Stepwise replacements in a minibinder against chromophore lyase CpcS/CpeS 1

The target is chromophore lyase CpcS/CpeS 1 from Synechococcus sp.

Target sequence: MNALQKFHHFFNCCIGAWHTERTYHYLDRGEVERSRTDFTIRTLTPELKEKVLADNNYPNHGVDGFLGFHLAFETVSEKGEEAGQELNMLFVPRREGPRGLEGDYLRDRAYEEDRPIVASFRFDPGSLQLVMTTTYTRVVAVDTITLLNPRLRLRQILTYQRPPHGQPLEELLLVGFGVEQKLT

Starting minibinder sequence: IDFEELKEKYADHLRGVEVFEWDYEKGKKILKENPDDDEEYEEVLELFEEFFERTIKFFTDREER

Structure prediction before any mutation:
Amino acid sequence: MNALQKFHHFFNCCIGAWHTERTYHYLDRGEVERSRTDFTIRTLTPELKEKVLADNNYPNHGVDGFLGFHLAFETVSEKGEEAGQELNMLFVPRREGPRGLEGDYLRDRAYEEDRPIVASFRFDPGSLQLVMTTTYTRVVAVDTITLLNPRLRLRQILTYQRPPHGQPLEELLLVGFGVEQKLT
Amino acid sequence: IDFEELKEKYADHLRGVEVFEWDYEKGKKILKENPDDDEEYEEVLELFEEFFERTIKFFTDREER
């Protein structure tokens, strides 16, 4: 399978219902926080893919071949429900080369900021690893998903202090990770 | 991964190392209980080990700043 075919396989495996327990290490204050999250991933209709493009003022030359997800998640305590959110995501490939597939990653709202943000992604077909990089107002998030098998994913979330203009990412604020398991 | 050595070396971040060990052991159990392809289990375990080894490096690399 080529990189694009493996990207479609990766996405097909992601569709469904998942459970994760995540651990966040807040490096700047030496704290550890845990959460439980259930989430679902569904495909987008072509109309919703076009809406995500429009929300981001992104050129629309057709949505054929773009992969899009509806993500809904909620944190669940032992006895009840807590906060939840849902959003639409679209992946727009721009280049395929020996290092894998690269492109733009669009959402109709960002997790930390309630607005659309154009981000970037890279997909490594050899390791089935998706890396998403989002530049927010104050931080840069690097979110990595590795598909170990069709029912198991590893998640890593790195949050850096957004650097001054022209500076590299250096100040790491948060390391998050979790094992994500697909429900039957 | 030698978690007893890590707990000694990073005693000022002990709770973080203990939670990390718990996540590691739980992840291995989930991996063992949910094989979709037994022929690939060793490769999947290697990727899992590499992930945790890379993740712990974020704690150790703080000392070099």

All structures and changes in binding described here are computed, not measured.

Step 1 changes binder Phe20 to Tyr in helix 2 and Phe59 to Tyr in helix 3. Phe20 rests on target Phe177, and Phe59 on target His25 and Leu27. Introducing both gives a decline in predicted binding, so the starting design remains the current lead. The variant cannot be placed reliably. The added hydroxyls may be costly to bury, though neither is tested alone.

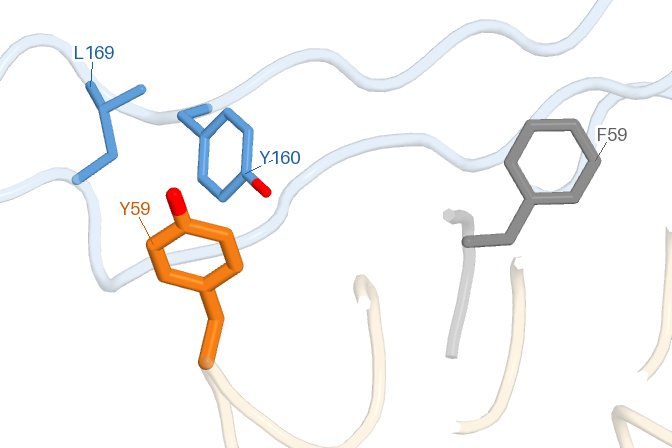
Phe59 to Tyr, with the old binder overlaid on the new pose, showing the old side chain in gray, the new in orange, and target Tyr160 and Leu169 in blue. Here and below, any dashes link polar atoms that lie close in one sampled model; a bond that most other predictions lack is treated as absent in the text.

Step 2 combines His13 to Asp, in a loop grazing target His25, with Asp23 to Ile in helix 2. Asp23 hydrogen-bonds to target Thr23, pairs with Arg34 and touches Phe177. The computed verdict is an impaired binder. No dependable pose emerges, but isoleucine cannot make aspartate's polar interactions, which may contribute.

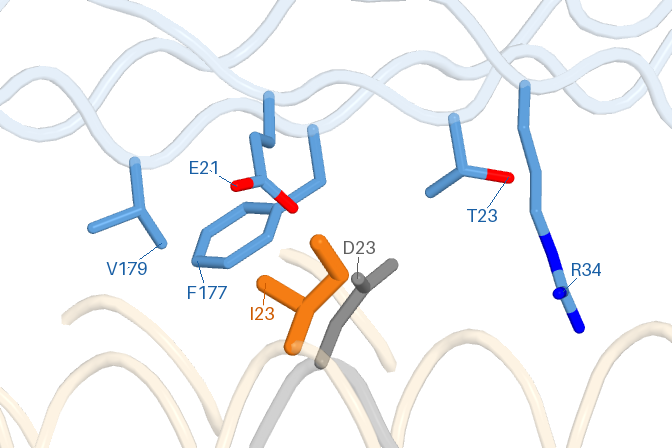
Asp23 to Ile, with target Glu21, Thr23, Arg34, Phe177 and Val179.

Step 3 changes Leu31 to Phe in helix 2 and Asp36 to Val in the following loop. Leu31 lies against target Leu152, while Asp36 skims target Asn149, Pro150 and Arg151. The predicted change in binding is a decrease. The placement is uncertain, so crowding by the ring and loss of charge near target Arg151 are only possibilities.

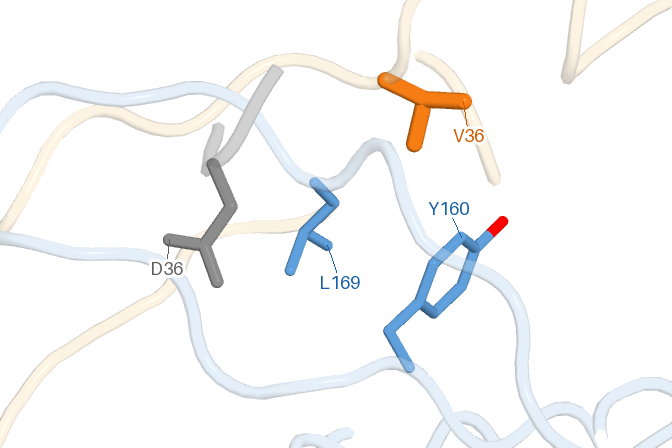
Asp36 to Val, with the old binder overlaid on the new pose and target Tyr160 and Leu169 drawn.

Step 4 changes Phe51 to Trp in helix 3, where the ring covers target Leu154, Arg155, Gln156 and Phe177. Against the current lead, modelled binding is a tie. Tryptophan keeps the same partners, suggesting room for a larger aromatic group but no net benefit from it.

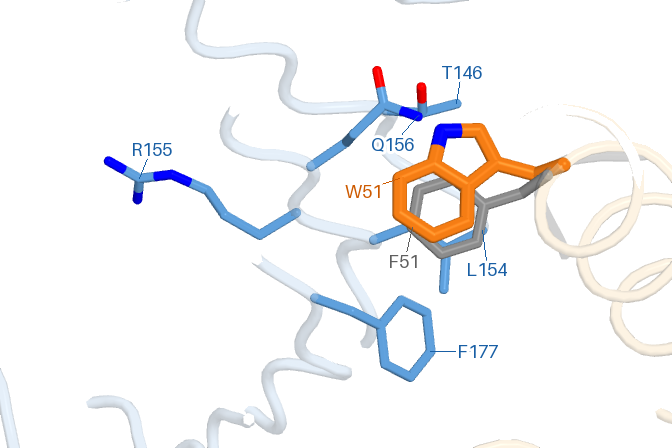
Phe51 to Trp, with target Leu154, Arg155, Gln156 and Phe177.

Step 5 changes Ile30 to Gln in helix 2, where isoleucine contacts target Leu152, Val179 and Gln181. The variant shows essentially unchanged predicted binding and is not kept. Glutamine still touches the first two and hydrogen-bonds to the third, so this mixed patch seems to accept either chemistry. Here and in step 4, binder Phe59 loses its contacts without net penalty.

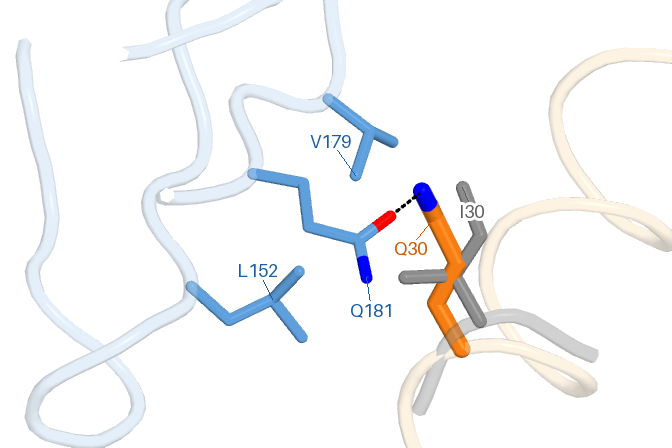
Ile30 to Gln, with target Leu152, Val179 and Gln181.

Step 6 changes Lys26 to Asn in helix 2, where lysine forms a salt bridge with target Glu21. Introducing asparagine lowers predicted binding and leaves the pose unresolved. Because this replacement stands alone, it suggests that lysine's reach and positive charge matter opposite the glutamate.

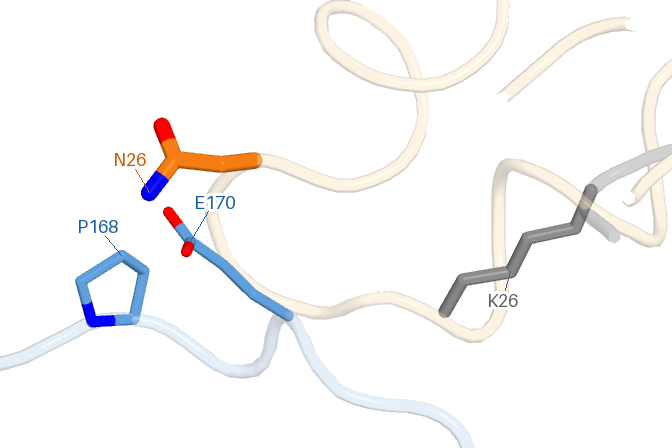
Lys26 to Asn, with the old binder overlaid on the new pose and target Pro168 and Glu170 drawn.

Step 7 combines Asp36 to Thr, Phe58 to Ile, Phe59 to Ser and Arg65 to His. Loop residue Asp36 brushes target Asn149 through Arg151. In helix 3, Phe58 contacts target Leu158, Leu172 and Val175, and Phe59 target His25 and Leu27. Terminal Arg65 hydrogen-bonds to the backbone of target Glu170. The predicted verdict is a weaker binder, with no trustworthy pose. Removing neighbouring rings together may cost hydrophobic packing, but the four effects cannot be separated.

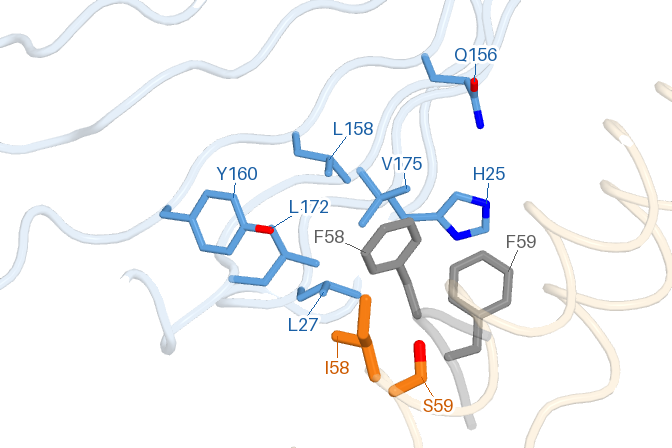
Phe58 to Ile and Phe59 to Ser, with target His25, Leu27, Leu158, Leu172 and Val175.

Step 8 changes Gly16 to His in helix 2 and Leu47 to Arg in helix 3. Gly16 scarcely reaches target His25 and Val32, and Leu47 rests on target Leu148. The computed change in binding is a large increase, and this variant becomes the current lead. His16 hydrogen-bonds to target His25 and lies against Gly30, Glu31 and Val32. Arg47 retains the contact with target Leu148 and adds hydrogen bonds to the backbone of Ser127, Leu147 and Leu148. Histidine plausibly fills vacant space, while arginine offers both a nonpolar stem and a tip suited to backbone carbonyls. Either or both could account for the gain.

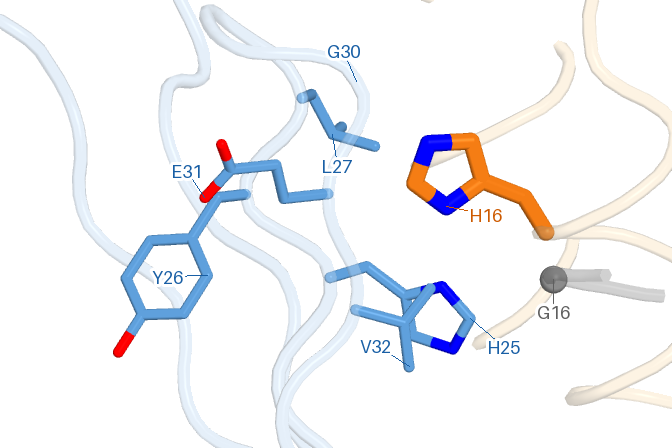
Gly16 to His, with target His25, Gly30, Glu31 and Val32.

Step 9 changes Val44 to Gln and Phe52 to Ile in helix 3, where the old residues touch target Leu148 and Phe177, respectively. In predicted binding, the advantage goes to the current lead. Both contacts persist, and Gln44 gains a hydrogen bond to target Asn149 as binder Glu40 loses one. That exchange may bring little, and beta-branched isoleucine may suit the helix poorly, but the contacts do not settle the cause.

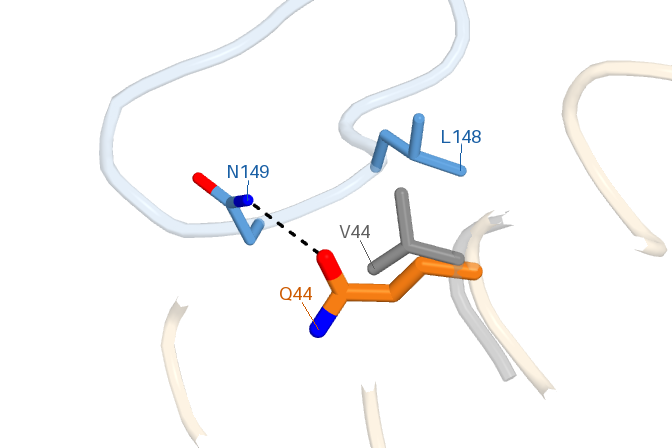
Val44 to Gln, with target Leu148 and Asn149.

Step 10 combines His16 to Ser, Trp22 to Glu and Ile30 to Ser in helix 2 with Phe51 to Ile in helix 3. His16 contacts target His25 and Gly30 through Val32, Trp22 target Arg34, and Ile30 target Val179 and Gln181. Phe51 now spans target Thr144, Thr146, Leu154, Arg155, Gln156 and Phe177. The variant shows reduced binding in the prediction. Ser16 and Ser30 hydrogen-bond to target His25 and Gln181, respectively, and Glu22 pairs with target Arg34. Ile51, however, reaches only target Thr146 and Leu154, making lost aromatic coverage a plausible contributor.

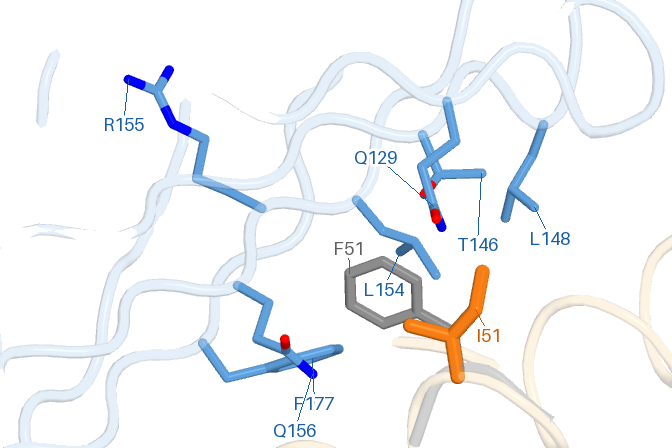
Phe51 to Ile, with target Thr146, Leu154, Arg155, Gln156 and Phe177.

Step 11 changes Asp23 to Trp in helix 2 and Phe48 to Leu in helix 3. Asp23 hydrogen-bonds to target Thr23, Phe48 touches target Leu154, and both meet target Phe177. Introducing the pair produces a large decline in predicted binding. Trp23 spreads over target Glu21 through Thr23 and Phe177 through Val179, while Leu48 touches target Leu148 and Leu154. The hydrogen bond disappears, and binder His16 loses contact with target Gly30 through Val32. The bulky indole may displace helix 2, although Leu48 could share responsibility.

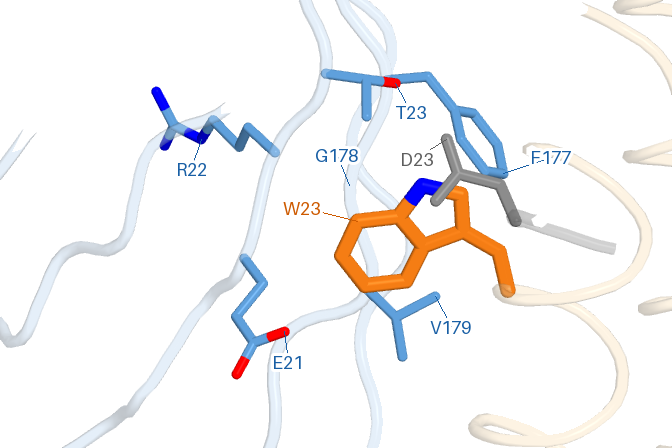
Asp23 to Trp, with target Glu21, Arg22, Thr23, Phe177, Gly178 and Val179.

Step 12 changes Val19 to Tyr and Phe51 to Lys. Val19, in helix 2, sits against target Thr23, His25 and Val32, while Phe51 covers the strands around target Leu154 and Phe177. The modelled change in binding is a decrease. Tyr19 exchanges target His25 for Arg34, and Lys51 retains only target Leu154. As in step 10, a broad ring seems hard to replace, though the tyrosine may also contribute.

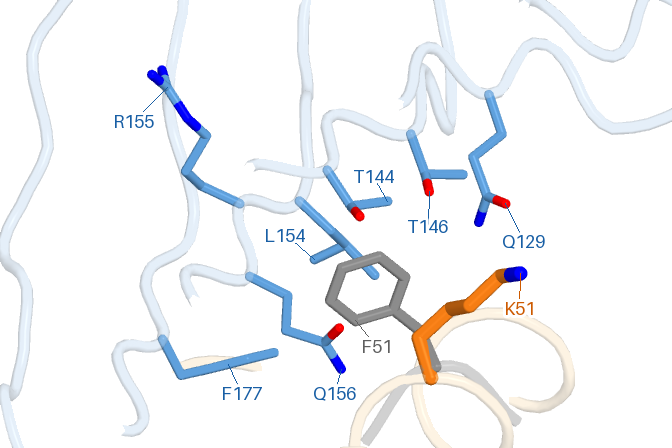
Phe51 to Lys, with target Thr144, Thr146, Leu154, Gln156 and Phe177.

Step 13 makes His16 to Ser alone, removing the ring that meets target His25 and Gly30 through Val32. Compared with the current lead, predicted binding is about level, and histidine stays. Serine preserves the hydrogen bond and contact with target His25, so the ring's wider contacts appear dispensable. This points to the other replacements in step 10, and suggests that the gain in step 8 rests on this hydrogen bond, binder Arg47 or both.

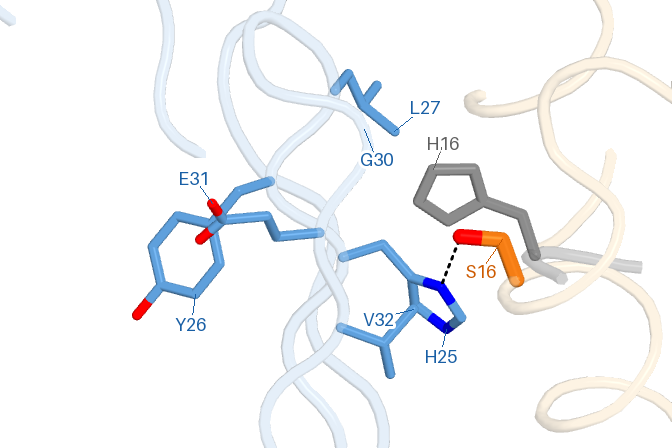
His16 to Ser, with target His25, Gly30, Glu31 and Val32.

Step 14 changes Pro35 to Ser in the loop between helices 2 and 3, where proline only grazes target Asn149. The variant shows slightly improved predicted binding and becomes the current lead. Serine itself merely brushes target Arg151, but binder Leu31 gains contact with target Leu152, and binder Asn34 a backbone hydrogen bond to target Asn149. A less constrained loop may let these neighbours settle.

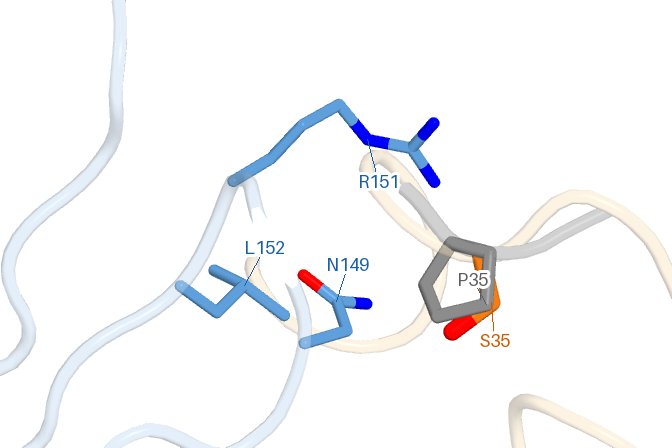
Pro35 to Ser, with target Asn149, Arg151 and Leu152.

Step 15 combines Arg15 to Glu in helix 2 with Phe48 to Met, Phe52 to Leu and Phe58 to His in helix 3. Arg15 touches target Val32, Phe48 target Leu154 and Phe177, Phe52 target Phe177, and Phe58 target Gln156, Leu158 and Leu172. Introducing all four gives a slight improvement in predicted binding, and they are kept. The new residues retain target Val32, Leu154, Phe177 and Leu158, respectively. Binder His16 gains a hydrogen bond to the backbone of target Gly30, and binder Trp22 and Asp23 settle against target Thr23, although Asp23 loses its salt bridge with target Arg34. Helix 2 may seat better, but no single replacement can be credited.

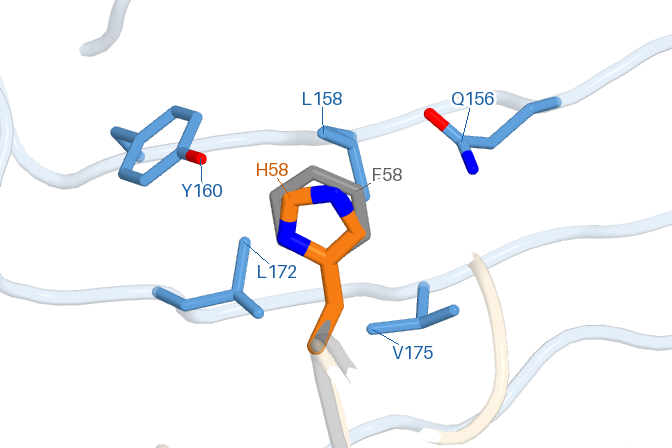
Phe58 to His, with target Gln156, Leu158 and Leu172.

The best design overall carries Arg15 to Glu, Gly16 to His, Pro35 to Ser, Leu47 to Arg, Phe48 to Met, Phe52 to Leu and Phe58 to His. It is predicted to bind far better than the start, with a confidently modelled interface.

Final sequence: IDFEELKEKYADHLEHVEVFEWDYEKGKKILKENSDDDEEYEEVLERMEEFLERTIKHFTDREER

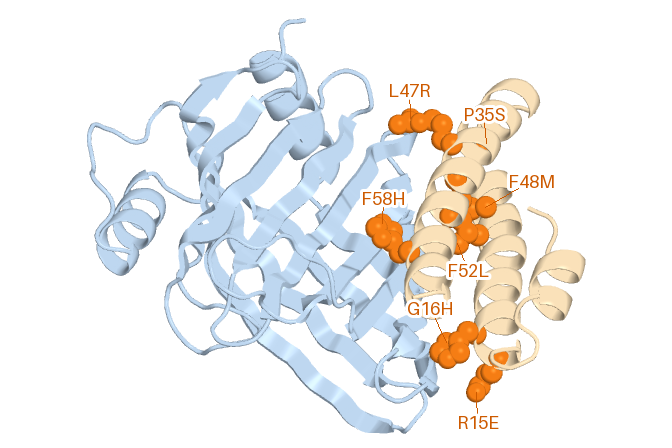
The final complex, with the target pale blue, the binder pale orange and side chains that differ from the start as orange spheres.

Against this target, the predictions favor two helices laid across the strands, with a hydrophobic centre and polar anchors around it. Binder position 51 suits a broad aromatic, Phe or Trp, over target Leu154 and Phe177, while positions 48 and 52 can be nonpolar without being aromatic. The favored anchors are Lys26 opposite target Glu21, a compact Asp23 at target Thr23, His or Ser at position 16 bonding to target His25, and Arg47 reaching the target backbone at Ser127 and Leu147. Position 30 accepts Ile or Gln, and Ser is slightly preferred to Pro at 35. The predictions argue against a short, neutral residue at 26. Less certainly, because these replacements come in combinations, they also disfavor Ile or Lys at 51, large hydrophobic residues at 23, and tyrosines at both 20 and 59.